# Fitting a helical minibinder to the loops of an iron-sulfur protein

A site made mostly of loops poses an awkward chemical problem. Polar backbone groups lie beside oily side chains, and a binder that covers one kind of surface tends to displace water from the other too. Here a 91-residue minibinder faces such a site on a (2Fe-2S)-binding protein from a Gracilibacteria bacterium. Every structure and binding effect described here is computed rather than measured.

The target sequence, possibly one domain of the protein: MTQLRIENNKGELIKEVPIDVGRVLLSQLESHDIEIPNACRTGMCAACMCKIVSGSEHVIKNLRGEPAFPLGEDEVMTCIAGVKETDETIVLQTLYE

The starting binder: SRLARRYRELAARAREWQRREIRRSGYSPEFLARAVANFVAMLRAFGRFAGVPPAEIERLVRELLAAADSPQNADRLFRAHERITDRIFNQ

Predicted starting complex, target first:
Amino acid sequence: MTQLRIENNKGELIKEVPIDVGRVLLSQLESHDIEIPNACRTGMCAACMCKIVSGSEHVIKNLRGEPAFPLGEDEVMTCIAGVKETDETIVLQTLYE
Amino acid sequence: SRLARRYRELAARAREWQRREIRRSGYSPEFLARAVANFVAMLRAFGRFAGVPPAEIERLVRELLAAADSPQNADRLFRAHERITDRIFNQ
Repeated sequence: MTQLRIENNKGELIKEVPIDVGRVLLSQLESHDIEIPNACRTGMCAACMCKIVSGSEHVIKNLRGEPAFPLGEDEVMTCIAGVKETDETIVLQTLYE
Repeated sequence: SRLARRYRELAARAREWQRREIRRSGYSPEFLARAVANFVAMLRAFGRFAGVPPAEIERLVRELLAAADSPQNADRLFRAHERITDRIFNQ
């Protein structure tokens, strides 16, 4: 089962959850009781940003909107991003710990 | 704090990008509006996380909007955003 792995900013595991290619990352994480800071949910404020530790090639950074400014290759705004179908685990880290 | 450091870093990146984009557009009203929307959203989100009372956040939003009165004076908006960011996270 392909997993979305969420770590704190120190690399410690918070949770692994099944990937859902039909939903933005923020919503997937919230459905598993994982709290990511957020406010605008439109790509404008960057509060929901996470670091992509691995699997960045399988992340769709603009599934439901465009970031207000360019992101680094290892950055994602979870409120507008999703994932492609993949057999690899995607690893994200939170930024505010 | 890590929140304050992250926000200042993101705010500076956002300002740098928006400054380049509005200049590239010939200082169009549309690009000024994009910059304002970005900065207002960031201020509301991170002001809340920093514990700023909602009434003060909205007052600061009005300050940003007032600084966005003309595309030809876009630097007023950028300076106001920088000043407000410093005020929130250096107190």

Each trial makes one mutation in the template, the best design so far. A mutation is carried forward only if it scores above that template.

## 1. R13M

Q: What happens when methionine replaces R13 in the binder's first helix?

A: R13M scores far below the template. The arginine forms a salt bridge with target E75 and a hydrogen bond to the backbone of target P70. Methionine can do neither, and the variant cannot be placed reliably on the target.

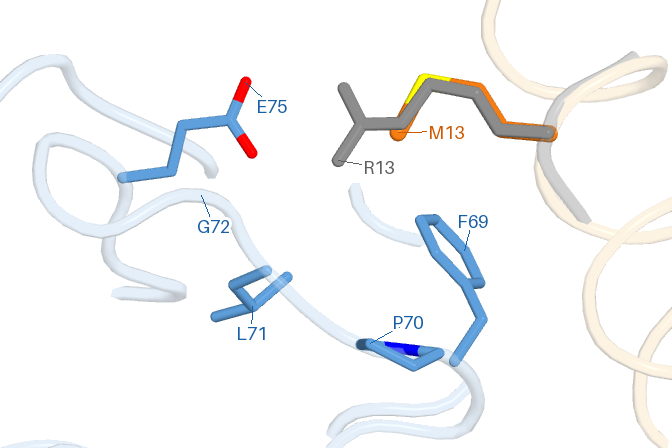
R13M overlaid on the template's pose, with the old side chain gray, the new one orange, and target residues including P70 and E75 blue. In every panel, a dashed line is a polar contact in that particular model; only those that persist from model to model count as bonds in the text.

## 2. R48P

Q: How does proline fare in place of R48, in the binder's second helix?

A: R48P is predicted to bind worse. The arginine's hydrogen bond to the backbone of target N38 disappears, and proline makes no lasting contact of its own. It may also disturb the helix.

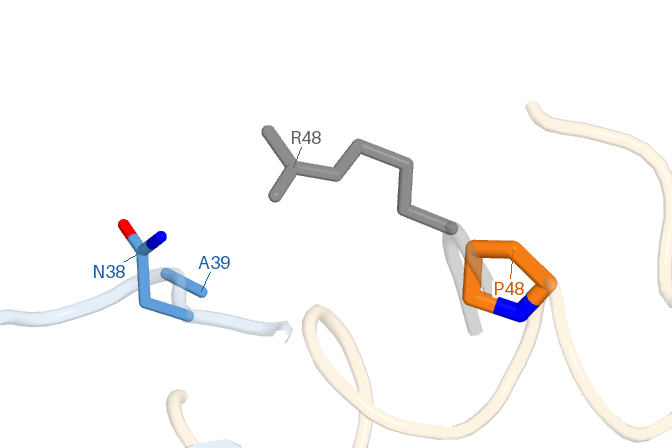
R48P beside target N38 and A39.

## 3. F49W

Q: What does a larger ring do at binder F49, in helix 2?

A: The calculation disfavors F49W. Phenylalanine rests against target P37 and A47, whereas tryptophan keeps only P37. The larger ring apparently fits this surface less well.

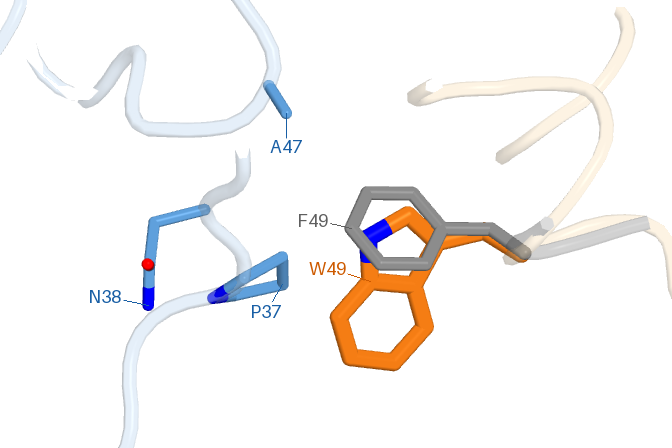
F49W with target P37, N38 and A47.

## 4. F46I

Q: And if binder F46, also in helix 2, becomes isoleucine?

A: F46I scores above the template and is carried forward. Phenylalanine touches target A46, A47 and Y96, while isoleucine has no consistent contact with the target. However, binder Y7 gains a hydrogen bond to the backbone of target C45. Removing the ring may give the tyrosine room to reach it.

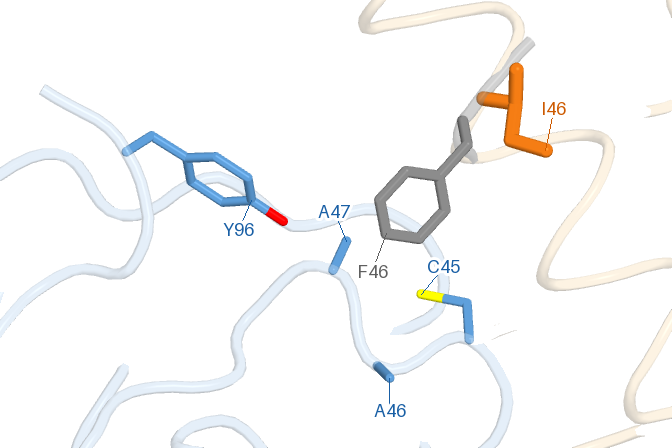
F46I with target C45, A46, A47 and Y96.

## 5. Q18W

Q: How does tryptophan compare with the binder's Q18, in helix 1?

A: Q18W is expected to hurt. Glutamine hydrogen-bonds to the backbone of target A68, which tryptophan merely grazes. A polar contact seems to be traded for very little packing.

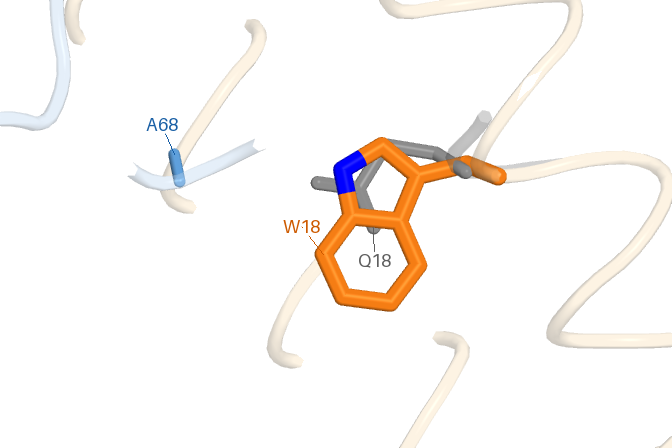
Q18W next to target A68.

## 6. N38I

Q: What follows when the binder's N38, in helix 2, becomes isoleucine?

A: N38I is predicted to bind far worse. Isoleucine lies against target M44 and A68 but cannot make asparagine's hydrogen bond to the M44 backbone. Other contacts shift too: binder Y7 moves its backbone hydrogen bond from target C45 to A47, binder Q18 loses its bond to target A68, and binder F49 leaves target A47. The asparagine may help align the whole interface.

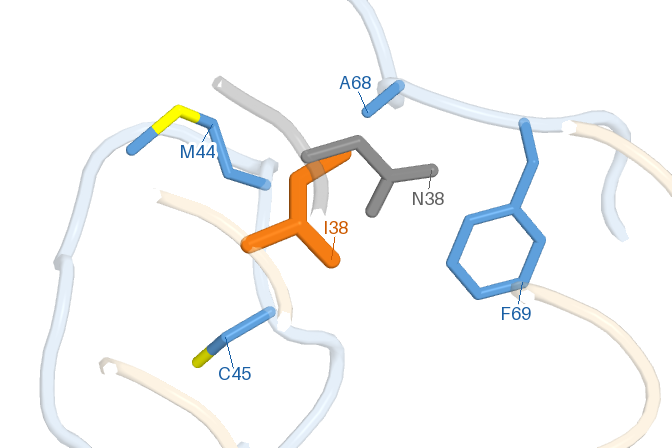
Binder mutation N38I with target M44, C45, A68 and F69.

## 7. A41F

Q: What comes of growing binder A41, in helix 2, into phenylalanine?

A: A41F is strongly disfavored by the calculation. The ring keeps alanine's contacts with target M44 and C45 and adds target C40. Contacts alone do not explain the result, though crowding against the loop is plausible.

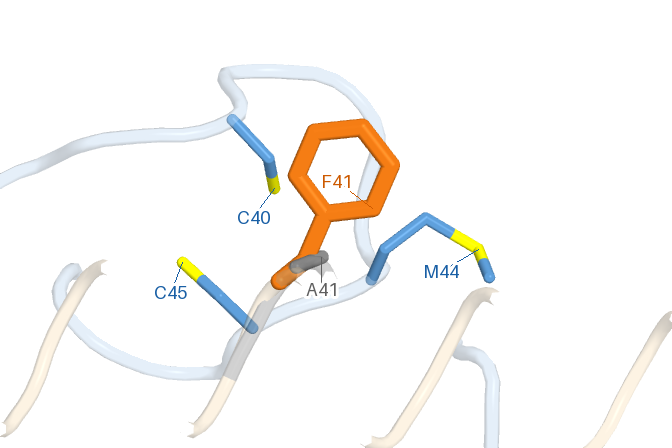
A41F with target C40, M44 and C45.

## 8. Y7W

Q: How does swapping aromatics play out at binder Y7, in helix 1?

A: Y7W scores far below the template. Tryptophan still touches target C45 and A47 and adds A46, but the hydrogen bond to the C45 backbone is gone. Extra packing apparently cannot replace the tyrosine hydroxyl.

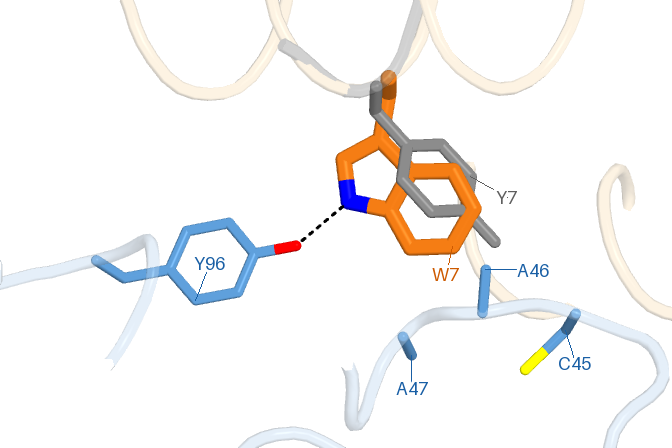
Y7W among target C45, A46, A47 and Y96.

## 9. R13A

Q: What if binder R13 is trimmed to alanine?

A: R13A is expected to hurt greatly, and the model settles on no dependable binding arrangement. A methyl group offers nothing to replace arginine's polar links to target E75 and P70, which is the likely cause.

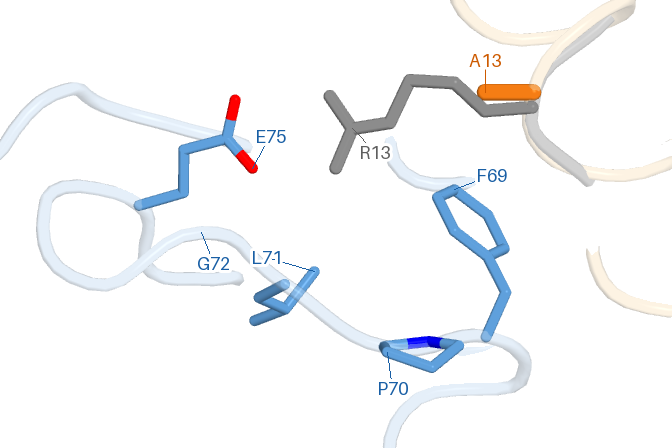
R13A overlaid on the template's pose, near target F69, P70 and E75.

## 10. L3A

Q: What if binder L3, early in helix 1, is trimmed to alanine?

A: L3A is predicted to bind better and joins F46I in the template. Alanine still touches target Y96, as leucine does, and binder Y7 and F49 now reach that ring as well. The shorter side chain probably lets Y96 settle among these aromatic partners.

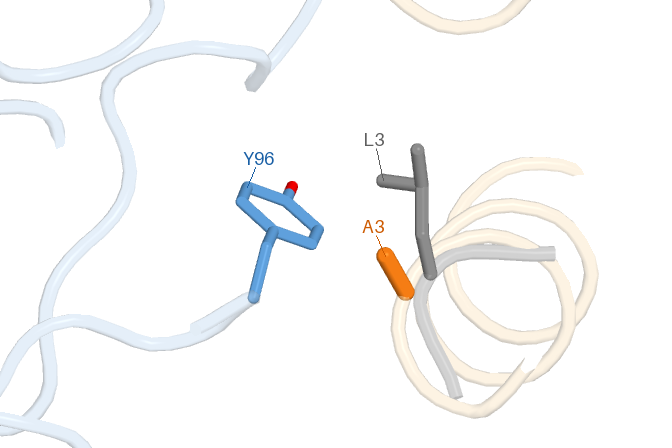
L3A beside target Y96.

## 11. R13K

Q: How does lysine, also positively charged, do at binder R13?

A: The calculation strongly disfavors R13K and leaves its placement uncertain, so charge alone seems insufficient. Arginine's longer reach and forked tip may be what lets it engage target E75 and the P70 backbone together.

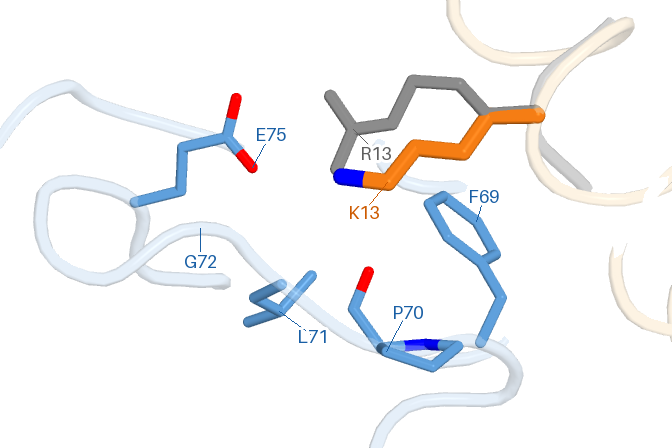
R13K overlaid on the template's pose, near target P70, G72 and E75.

## 12. A41M

Q: What does flexible methionine do at binder A41?

A: A41M is predicted to bind much worse. Methionine keeps target M44 and gains C40 but loses C45. Taken with A41F, this suggests that the space is too tight for a large side chain, rigid or flexible.

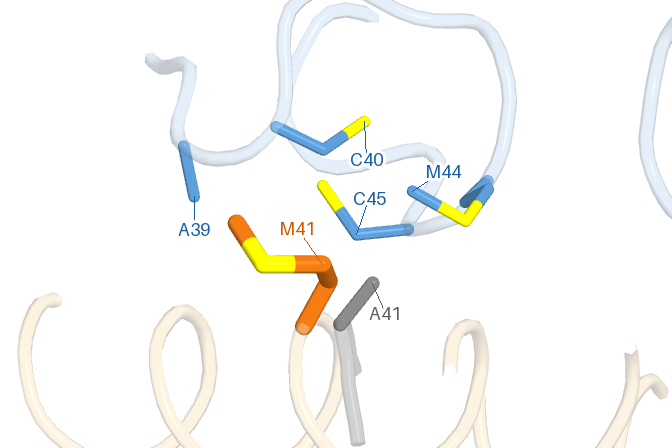
A41M with target A39, C40, M44 and C45.

## 13. R6E

Q: What is the effect of reversing the charge at binder R6, in helix 1?

A: R6E scores far below the template. Arginine lies along target L95 and Y96, whereas glutamate only brushes L95, and binder Y7 loses its contact with Y96 too. Lost packing may be responsible, although this mutation cannot separate shape from charge.

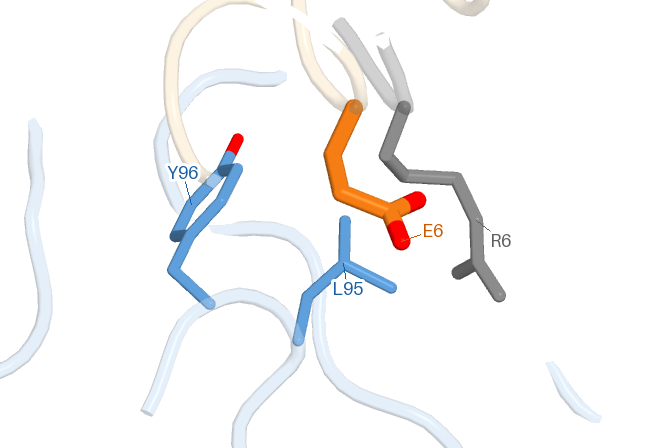
R6E with target L95 and Y96.

## 14. Y7V

Q: How does compact valine fare at binder Y7?

A: Y7V is expected to hurt substantially. Valine preserves the contact with target Y96 but cannot hydrogen-bond to the backbone of target C45. Larger and smaller replacements both lose that bond, which points to it as tyrosine's key contribution.

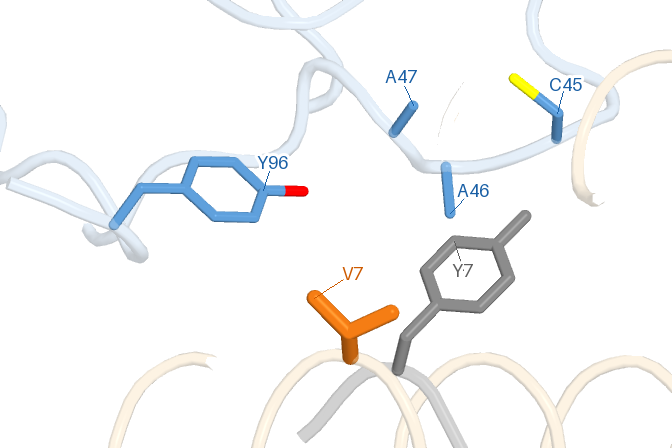
Y7V with target C45, A46, A47 and Y96.

## 15. R13V

Q: What about a branched, nonpolar valine at binder R13?

A: R13V is predicted to bind far worse, with no trustworthy model of the complex. Like the other replacements here, valine lacks the guanidinium group that links to target P70 and E75, and that probably accounts for the result.

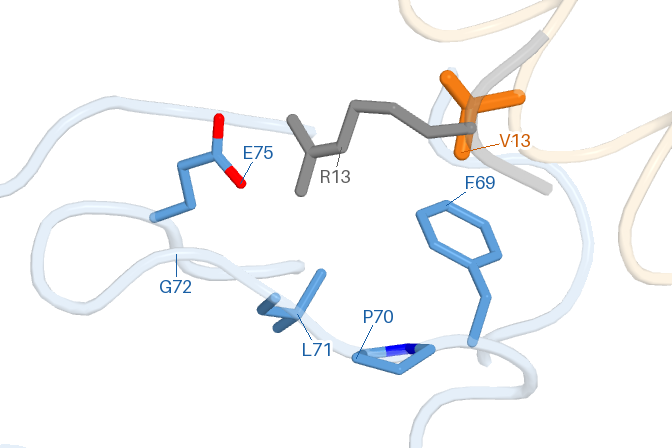
R13V overlaid on the template's pose, near target P70, L71 and E75.

## 16. F49I

Q: What happens when binder F49 exchanges its ring for isoleucine?

A: F49I scores below the template. Phenylalanine now spans target P37, A47 and Y96, while isoleucine makes only glancing contact with A47. Since tryptophan is also disfavored, shape seems to matter beyond simple hydrophobicity.

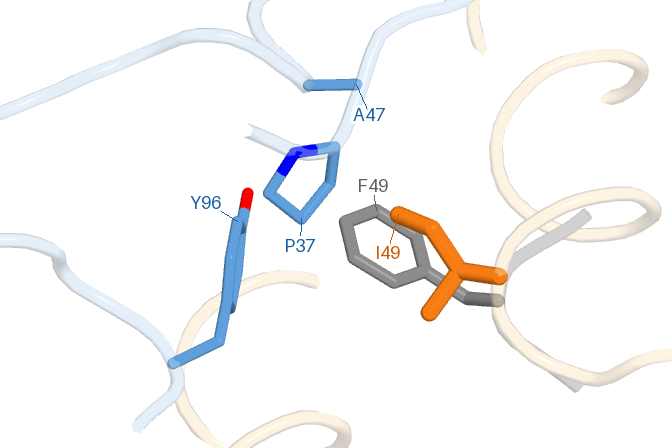
F49I with target P37, A47 and Y96.

## 17. A14V

Q: How does the small step from alanine to valine go at binder A14, in helix 1?

A: A14V is heavily disfavored by the calculation. Both residues touch target F69, but with valine, binder R13 and Q18 lose their hydrogen bonds to the target backbone at P70 and A68. Binder N38 also leaves target A68. The added bulk may wedge the helix away from the loop.

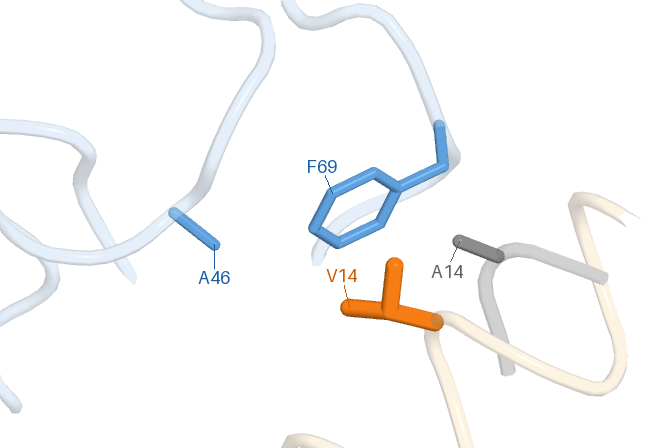
A14V with target A46 and F69.

## 18. W17V

Q: What does valine do in place of binder W17, one turn further along?

A: W17V scores far below the template and yields no reliable bound structure. Tryptophan's broad ring covers target F69 and P70, a nonpolar patch that valine is probably too small to span.

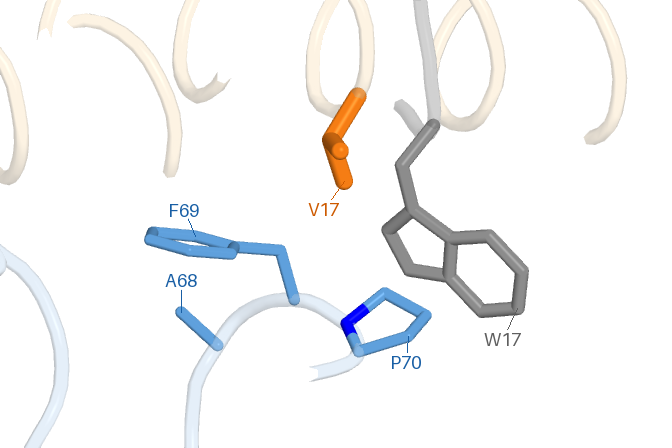
W17V with target A68, F69 and P70.

## 19. A45D

Q: What results from putting aspartate at binder A45, in helix 2?

A: A45D is predicted to bind much worse, and its position on the target is unresolved. Alanine sits against target C45. Aspartate would likely bury a charge there without a partner, while also adding bulk.

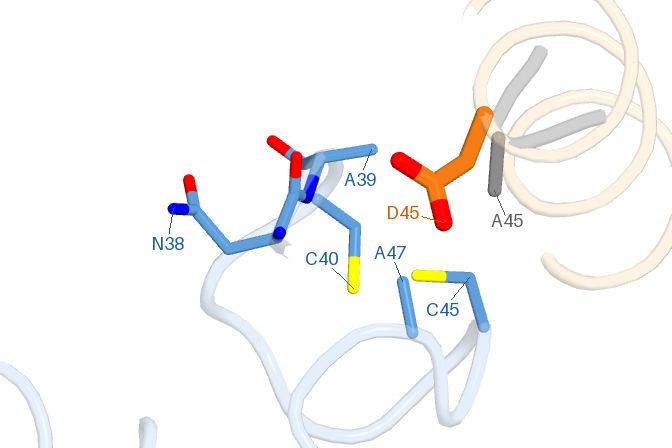
A45D overlaid on the template's pose, near target C40, C45 and A47.

## The final design

The best design carries L3A/F46I and is predicted to bind better than the starting binder, with a confidently modelled interface.

Its sequence: SRAARRYRELAARAREWQRREIRRSGYSPEFLARAVANFVAMLRAIGRFAGVPPAEIERLVRELLAAADSPQNADRLFRAHERITDRIFNQ

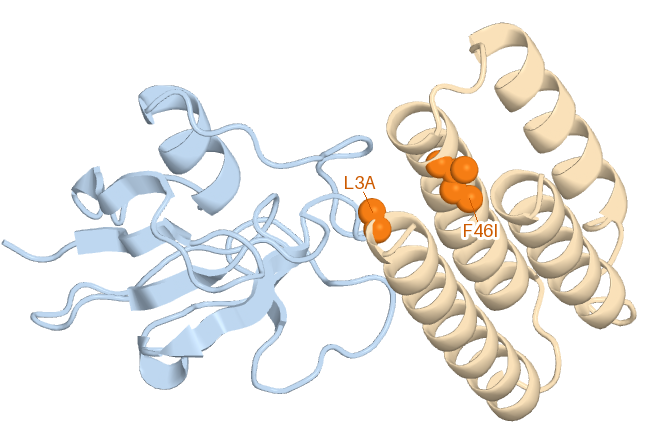
The final complex, with the target pale blue, the binder pale orange and the L3A/F46I side chains as orange spheres.

## What this target wants from a binder

The predictions favor side chains that hydrogen-bond to the target's loop backbone. The clearest cases are binder R13 with target P70 (plus a salt bridge to E75), binder Y7 with target C45, and binder N38 with target M44. Binder Q18 and R48 add bonds to target A68 and N38, respectively, and the replacements tried there cost less.

Around those bonds, the calculation favors well-matched packing: binder W17 over target F69 and P70, binder F49 across target P37, A47 and Y96, and the long binder R6 along target L95 and Y96. It prefers alanine at binder positions 14, 41 and 45, where the helices appear to press close to the loops. It also prefers the smaller alanine at binder position 3 and isoleucine at 46, probably because they leave room for their neighbours' contacts.

The predictions argue against adding bulk at binder positions 14 and 41, placing an acid at 6 or 45, replacing the rings at 17 and 49, or trading a hydrogen bond to the target's backbone for a nonpolar contact.